Mutating a minibinder against an Actinomycetes CoA-binding protein

The starting design is an 84-residue helical minibinder that sits across several loops and a helix of a CoA-binding protein from Actinomycetes.

Target sequence: MKTWAILGLSNNPDRAAFSVAALLKQKGHTIIPVHPKAETVHGEKGYASLEEIPQKVDVVDFFINSELVSRNVDRAIAIGAKAIWLQLGVIDQQGVDRAEAAGLVAIMDRCPAIEYNKG

Starting design: LRVRLEGAEDPEEIHRFFERPEVKAALREISRDERHFEKIKDVVEDAYFYPDDGTERLMARLGVSRREVERAVRLVEALWRRRR

Modelled complex:
Amino acid sequence: MKTWAILGLSNNPDRAAFSVAALLKQKGHTIIPVHPKAETVHGEKGYASLEEIPQKVDVVDFFINSELVSRNVDRAIAIGAKAIWLQLGVIDQQGVDRAEAAGLVAIMDRCPAIEYNKG
Amino acid sequence: LRVRLEGAEDPEEIHRFFERPEVKAALREISRDERHFEKIKDVVEDAYFYPDDGTERLMARLGVSRREVERAVRLVEALWRRRR
Repeated sequence: MKTWAILGLSNNPDRAAFSVAALLKQKGHTIIPVHPKAETVHGEKGYASLEEIPQKVDVVDFFINSELVSRNVDRAIAIGAKAIWLQLGVIDQQGVDRAEAAGLVAIMDRCPAIEYNKG
Repeated sequence: LRVRLEGAEDPEEIHRFFERPEVKAALREISRDERHFEKIKDVVEDAYFYPDDGTERLMARLGVSRREVERAVRLVEALWRRRR
């Protein structure tokens, strides 16, 4: 069981973040929606940025335009996350390299839903 | 459908941009009414955040046409370039 801050999670059911977050919660993880609108999603209080989260974060999960990743990788490192997970189609090799150099686990271009279903 | 906002670094920056009075006013001028304006704005912002095929499903669900969104995208991209 881990705490996941999910960048790009809103109440838009047409986006993968919505269903992936539901799966993570079903599997017993804590999810924290992070989106500028700061909406409650799946019954969980949302925040506008990673820096506003008042609790420890294990994984920062990226469902955002690849152009927006770099700054938020630095924020993930700064808040003490243990891992970053860049979802399918979210690519920032330099951001991954910085995270790994700082001691984080970095996963890129993969989906947790796919990994859970492999078993 | 691609929305290009060169130099963007942060989701909050983008959201604040879409909330600027001049951006909203420009989008209102090309919209049929207030409800339609809000849908177009939401689609363009969302398309930037999530550049995948879900944008077409969102447009269909909200009842906005691709042509309307493409016009709005060009307007928003021009306003972004002048934001400084």

The binder's first helix and the loop before it lie against target Pro36, Lys37, Leu68, Arg71 and Arg75. Its third helix reaches target Asn12, Arg15 and Asn65, and its fourth lies beside target Pro13, Asp14 and Arg15. Every structure and effect on binding described here is computed rather than measured. Each step mutates the best design so far, which changes only when a variant improves on it.

1. Would D46W give me a better binder? No, the prediction is a far worse one. Asp46, in the third helix, hydrogen-bonds to target Asn12 and forms a salt bridge with Arg15. Tryptophan yields no reliable bound structure, plausibly because a bulky, neutral ring cannot replace that charged pairing.

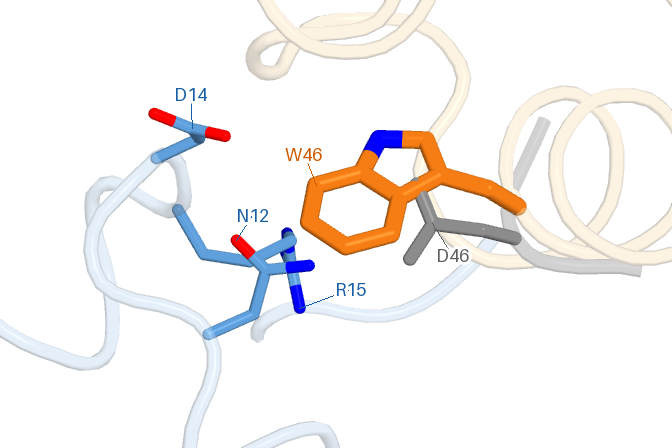
D46W near target Asn12, Asp14 and Arg15, with the old side chain gray, the new one orange and target residues blue. Dashes in these pictures mark polar contacts in a single prediction; the description keeps to bonds found in a majority of the models.

2. Does D46L/R57L strengthen or weaken the complex? It is predicted to weaken it greatly. Leucine removes the acid facing target Arg15, while the fourth helix gives up Arg57, which rested against target Asp14. The binder again cannot be placed reliably, and the lost acid is a suspect shared with step 1.

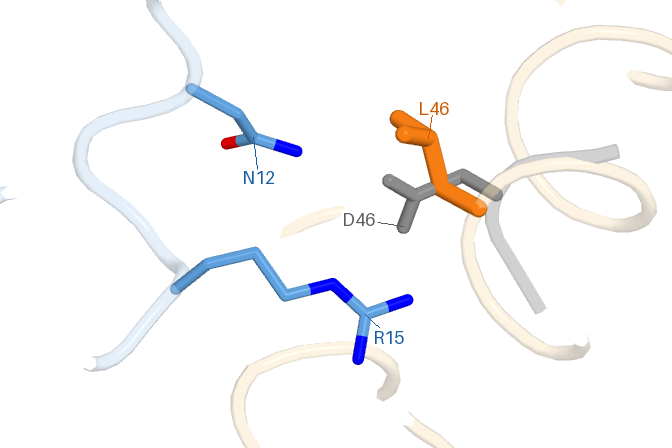
D46L beside target Asn12 and Arg15.

3. Would E9H/P51Q/R61N hurt the binder's grip? No, predicted binding holds steady, and the starting design stays. Gln51, in a loop, adds hydrogen bonds to target Ser66 and Gly89. However, His9 only leans on target Arg71, and Asn61 only hydrogen-bonds to target Asp14, where both had salt bridges before. Gains and losses may cancel.

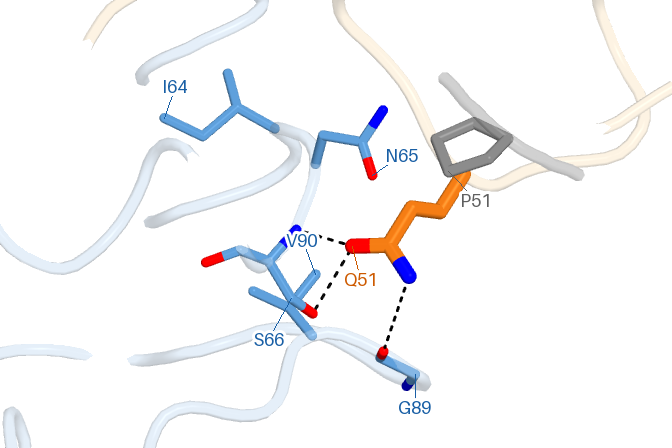
P51Q among target Ile64, Asn65, Ser66, Gly89 and Val90.

4. Would Y48F/F49I make a better binder? No, it is predicted to be about equivalent and is set aside. Phe48 lacks the hydroxyl that bonded to target Glu67, and both third-helix positions lose contact with target Leu68. Their backbone hydrogen bonds to target Asn65 survive, which may explain the tolerance.

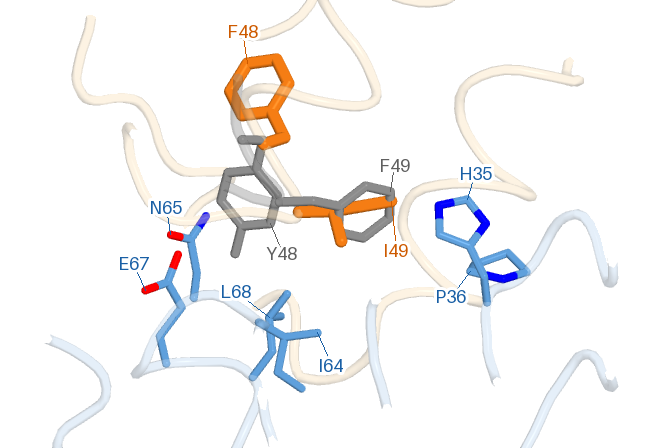
Y48F/F49I near target Pro36, Asn65, Glu67 and Leu68.

5. Does D46E strengthen or weaken the complex? It strengthens the modelled complex and is carried forward. Glutamate keeps the salt bridge to target Arg15, adds a backbone hydrogen bond with it, and bonds to His35 in place of Asn12. The same charge with a longer reach seems to fit this polar site better.

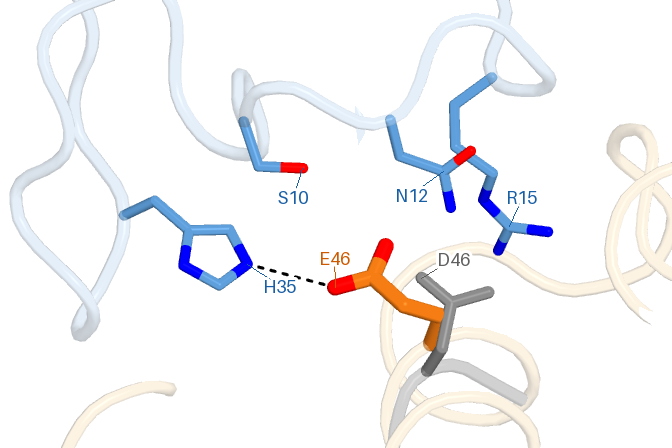
D46E with target Ser10, Asn12, Arg15 and His35.

6. Would H15F/F49L/D53S hurt the grip? No, it is expected to improve it, and all three mutations are kept. Phe15, in the first helix, adds target His35 to the Pro36 and Lys37 that histidine touched. Leu49 moves from target His35 and Leu68 to Ile64, while Ser53 gives up aspartate's bonds to target Arg15 and Ala16. Better nonpolar packing may outweigh that loss, though no mutation is tested alone.

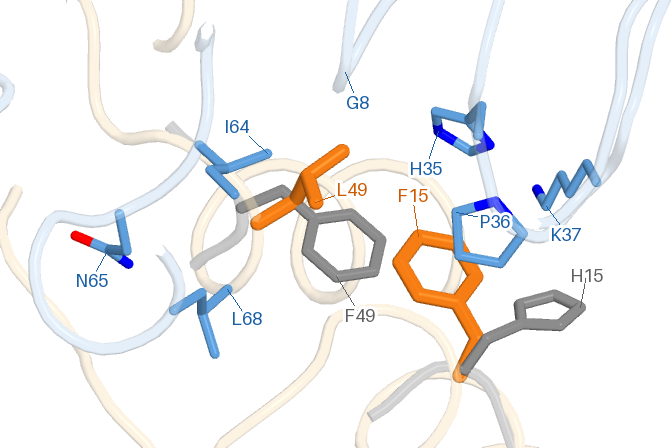
H15F/F49L near target His35, Pro36, Lys37, Ile64 and Leu68.

7. Would E46D/Y50K give me a better binder? No, a worse one is predicted. Asp46 keeps the salt bridge to target Arg15 but trades His35 for Asn12, reversing step 5. Lys50 loses tyrosine's contact with target Val90 and its hydrogen bond to the Leu88 backbone, and brings positive charge beside Arg15. Either change could be responsible.

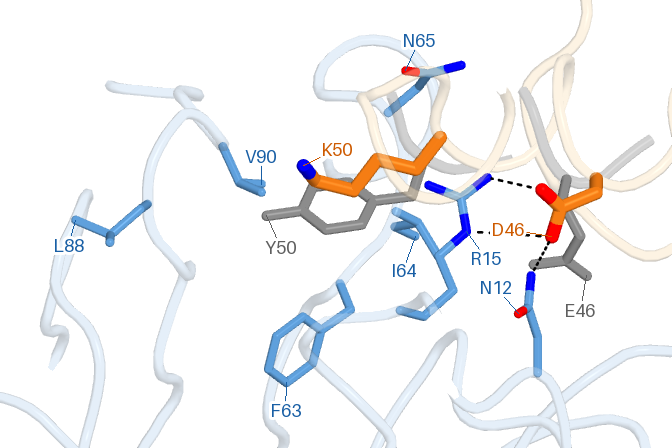
E46D/Y50K with target Asn12, Arg15, Phe63, Leu88 and Val90.

8. Does R57E strengthen or weaken the complex? The prediction is that it weakens it. Arg57 rests against target Asp14, and glutamate puts a like charge there. Repulsion may contribute, but contacts also shift elsewhere, including the loss of binder Asp10's hydrogen bond to target Asn72.

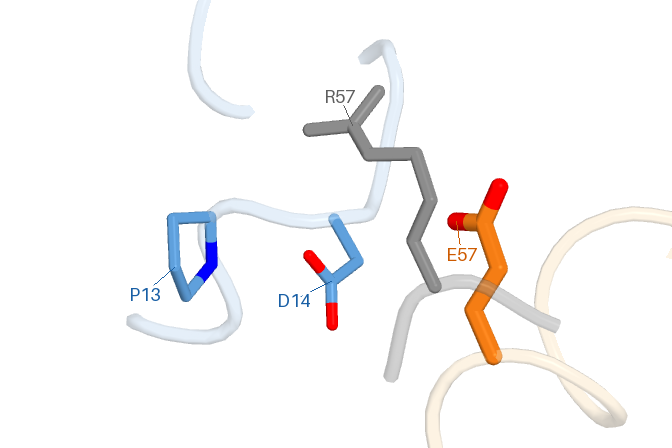
R57E beside target Pro13 and Asp14.

9. Would E9M/A47L hurt the grip? Yes, predicted binding is much weaker. Glu9, in the loop before the first helix, only grazes the target here, whereas methionine lies against target Arg71. Position 47 hardly reaches target Asn65 before or after. Binder Glu12 leaves target Pro36 and Ala48, suggesting a shifted pose, but the local contacts do not explain so large a drop.

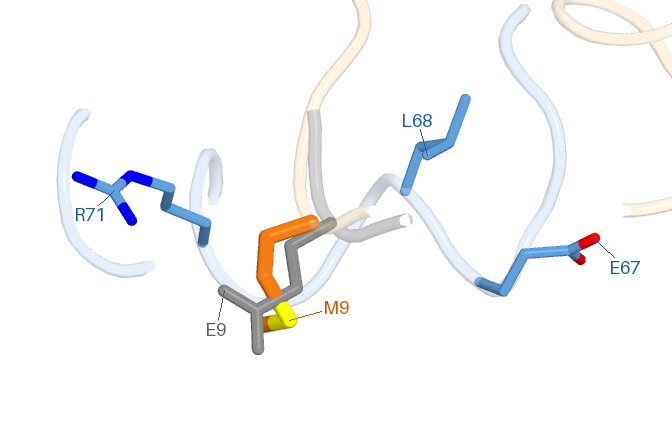
E9M near target Glu67, Leu68 and Arg71.

10. Would D10E/D52W/L58K make a better binder? No, it is predicted to be far worse. Glu10 forms salt bridges with target Arg71 and Arg75, though it loses the bond to Asn72. Trp52 gives up a salt bridge to target Arg15 and finds no lasting replacement, and Lys58 loosens leucine's contact with target Asn12. Losses on that side may dominate.

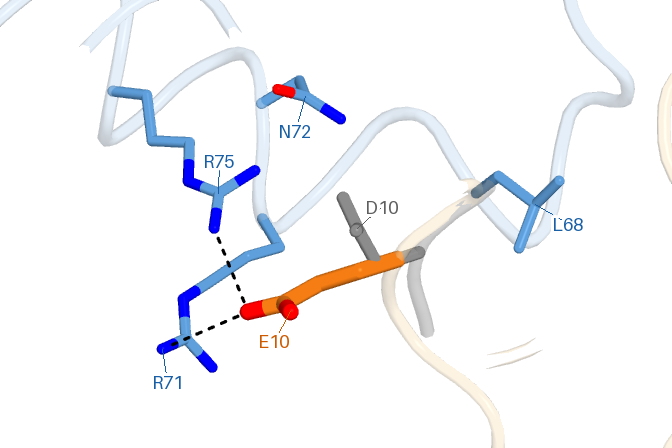
D10E with target Leu68, Arg71, Asn72 and Arg75.

11. Does R4S/P51G/R57E strengthen or weaken the complex? It is predicted to strengthen it, and this becomes the best design so far. Ser4 replaces a salt bridge to target Glu67 with a hydrogen bond, and Gly51 largely releases target Asn65. Glu57 still faces the like charge of target Asp14. Since R57E alone was unfavorable, the two loop mutations probably compensate, perhaps by letting the binder settle differently.

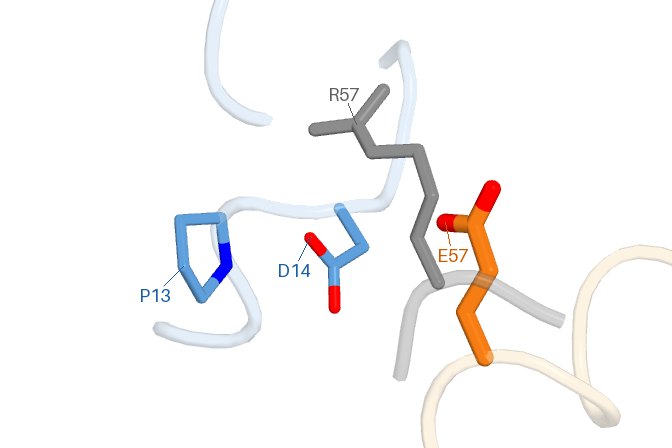
R57E next to target Pro13 and Asp14.

12. Would D42Y/E46T hurt the grip? Yes, binding is expected to weaken. Tyr42 loses aspartate's salt bridge to target Lys37. Short, neutral Thr46 makes no lasting contact where glutamate now engages target Asn12 and Arg15. The third helix thus sheds acids that probably suit this positively charged surface.

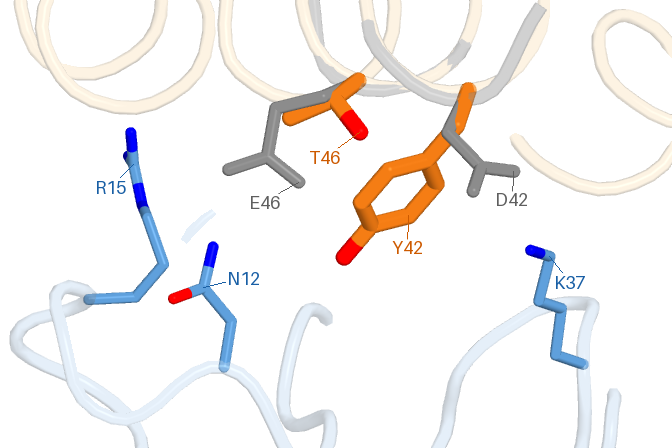
D42Y/E46T near target Asn12, Arg15 and Lys37.

13. Would D10L/S53D give me a better binder? Yes, the prediction improves, and both mutations are carried forward. Leu10 gives up salt bridges with target Arg71 and Arg75 and lies against them instead, plausibly using the nonpolar stretches of their side chains. The restored Asp53 makes no lasting contact, though its charge could help at a distance, so the credit cannot be assigned.

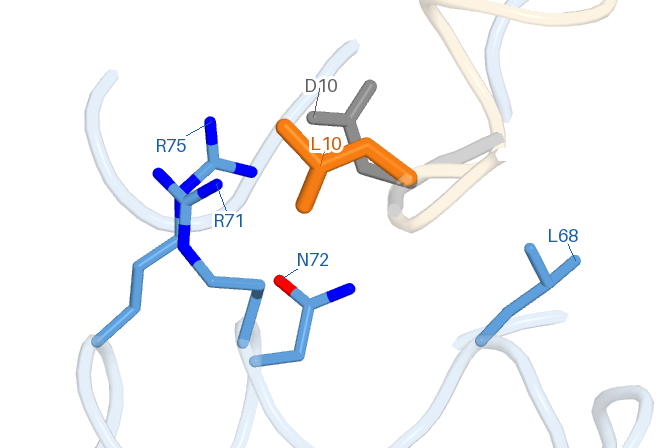
D10L with target Leu68, Arg71, Asn72 and Arg75.

14. Does E9A strengthen or weaken the complex? It weakens the predicted complex. Glu9 now lies along target Arg71 and forms a salt bridge with it. Alanine is neutral and scarcely reaches, so the lost pairing and packing are the likely cause.

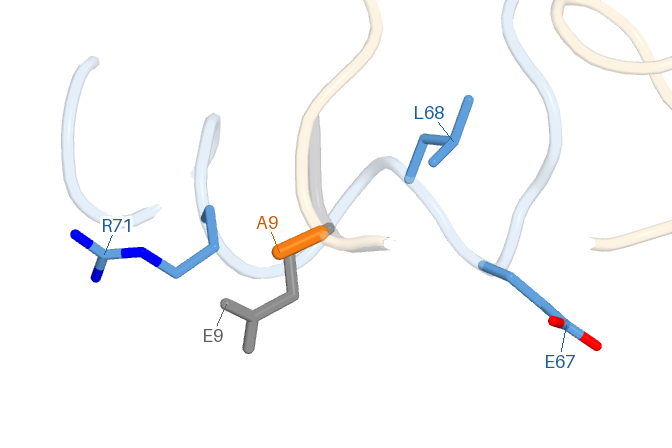
E9A near target Glu67, Leu68 and Arg71.

15. Would E45M/E46R/G54A hurt the grip? Yes, the predicted loss is severe, with no reliable bound structure. Met45 removes the acid paired with target Lys37, and Arg46 places a positive charge where glutamate paired with target Arg15. Ala54 adds a methyl group near that same arginine. The charge reversal is a likely contributor.

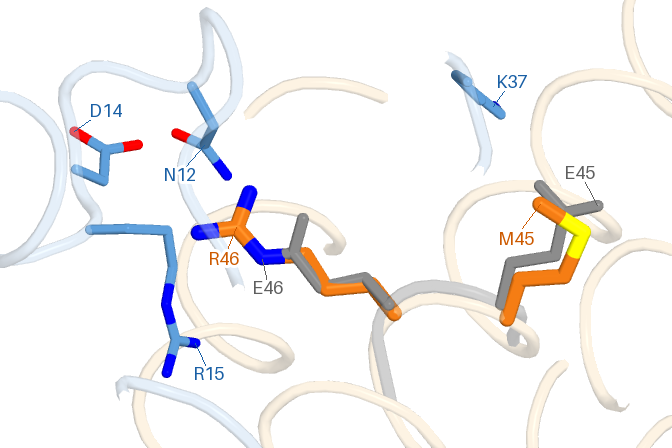
E45M/E46R laid onto the earlier design's pose, with target Asn12, Asp14, Arg15 and Lys37.

16. Would L58H make a better binder? No, a worse one is expected. Leu58, in the fourth helix, only brushes target Asn12, and histidine only brushes Asn12 and Asp14. These faint contacts leave the result unexplained.

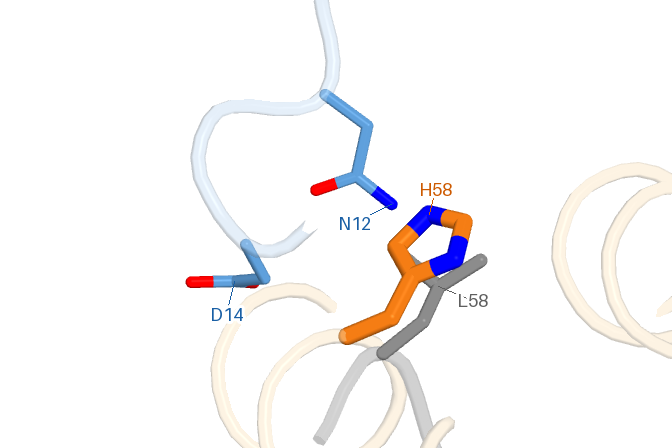
L58H beside target Asn12 and Asp14.

17. Does L49Y/Y50L/E57V strengthen or weaken the complex? It weakens it in the prediction. Tyr49 gains hydrogen bonds to the backbone of target Gly8 and Val34, and Val57 removes the like charge beside target Asp14. Leu50, however, loses tyrosine's bond to target Gly8 and its packing against Gly8 and Phe63. Moving the tyrosine one position may not make up for that.

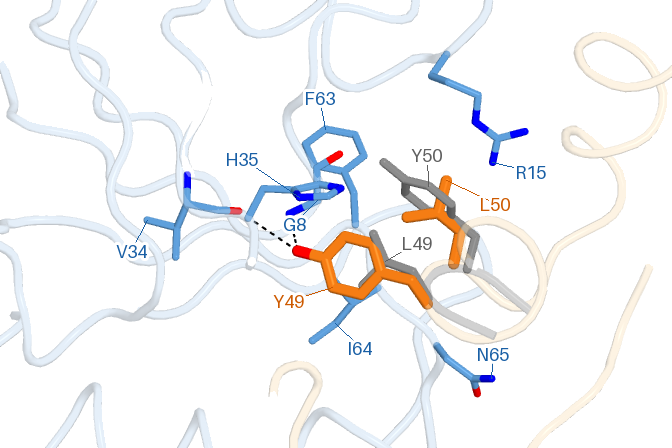
L49Y/Y50L among target Gly8, Arg15, Val34, His35, Phe63 and Ile64.

18. Would A8K/L49I hurt the grip? Yes, predicted binding falls sharply. Lys8 gains a backbone hydrogen bond with target Arg71, which alanine lacked, but neighboring Glu9 loses its salt bridge there. Ile49 trades target His35 and Ile64 for Pro36. Isoleucine was tolerated in step 4, in a different setting, so the added positive charge is at least as suspect.

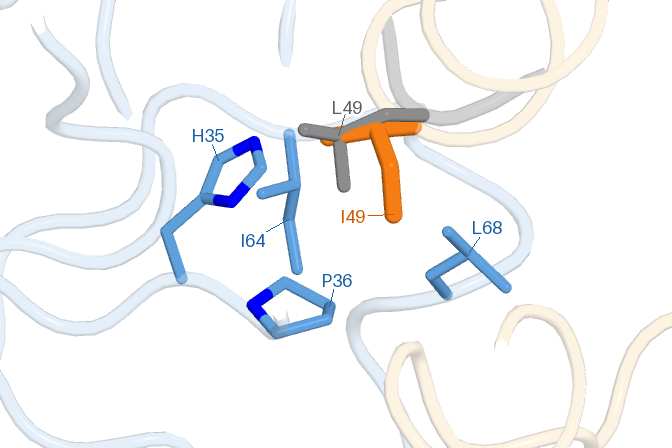
L49I near target His35, Pro36, Ile64 and Leu68.

19. Would Y48N/E57K give me a better binder? No, the prediction is far worse. Asn48 keeps the backbone bond to target Asn65, and Lys57 removes the like charge at target Asp14, so neither local contact explains the drop. Binder Phe15 and Leu49 lose target His35, and Leu49 also loses Ile64, hinting that the ring at 48 supports the surrounding packing.

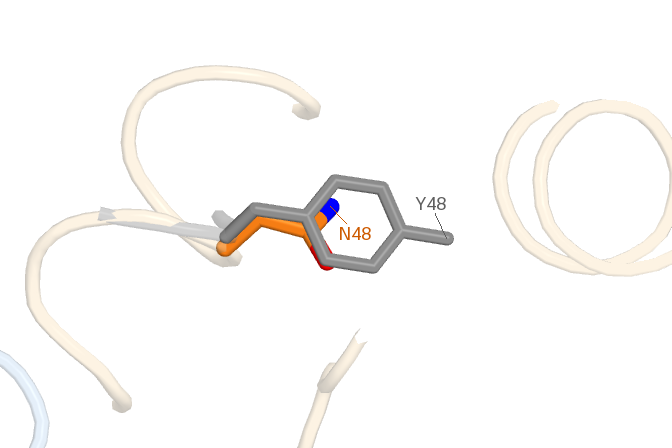
Y48N, with no target residue close enough to be drawn.

The best design overall comes from step 13. It carries R4S/D10L/H15F/D46E/F49L/P51G/R57E and is predicted to bind far better than the start, with a confidently modelled interface.

Final design: LRVSLEGAELPEEIFRFFERPEVKAALREISRDERHFEKIKDVVEEAYLYGDDGTEELMARLGVSRREVERAVRLVEALWRRRR

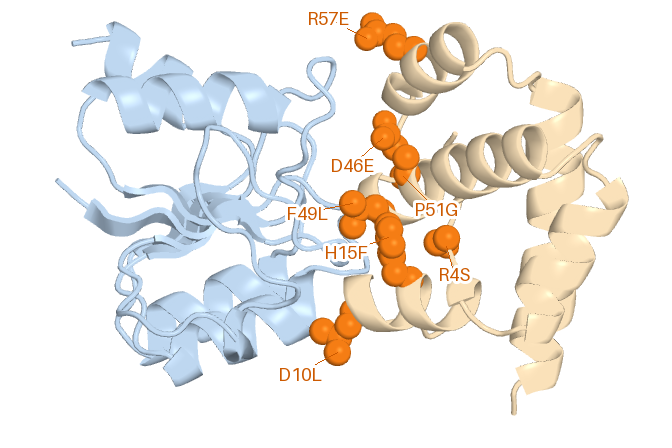
The final complex, with the target pale blue, the binder pale orange and side chains that differ from the start as orange spheres.

The predictions favor a binder that meets this target's positive charges with acids. The clearest case is position 46, facing target Arg15, where glutamate beats aspartate and every variant without an acid fares worse. Glu9 against target Arg71 also matters in the later designs. Asp52 at target Arg15, and Asp42 and Glu45 at target Lys37, look worth keeping, though they were changed only in combination.

Between these charges, the modelled interface favors nonpolar packing: Leu10 along target Arg71 and Arg75, Phe15 over target His35, Pro36 and Lys37, Leu49 against target Ile64, and Tyr50 against target Gly8 and Phe63. The backbone at 48 and 49 holds target Asn65, and an aromatic ring at 48 appears the safer choice. The predictions argue against bulky neutral or basic replacements for the acids facing Arg15, a lysine at 8 near Arg71, and polar substitutes for Leu58. Glu57 is best treated as tolerated in this combination, since on its own it lowers predicted binding.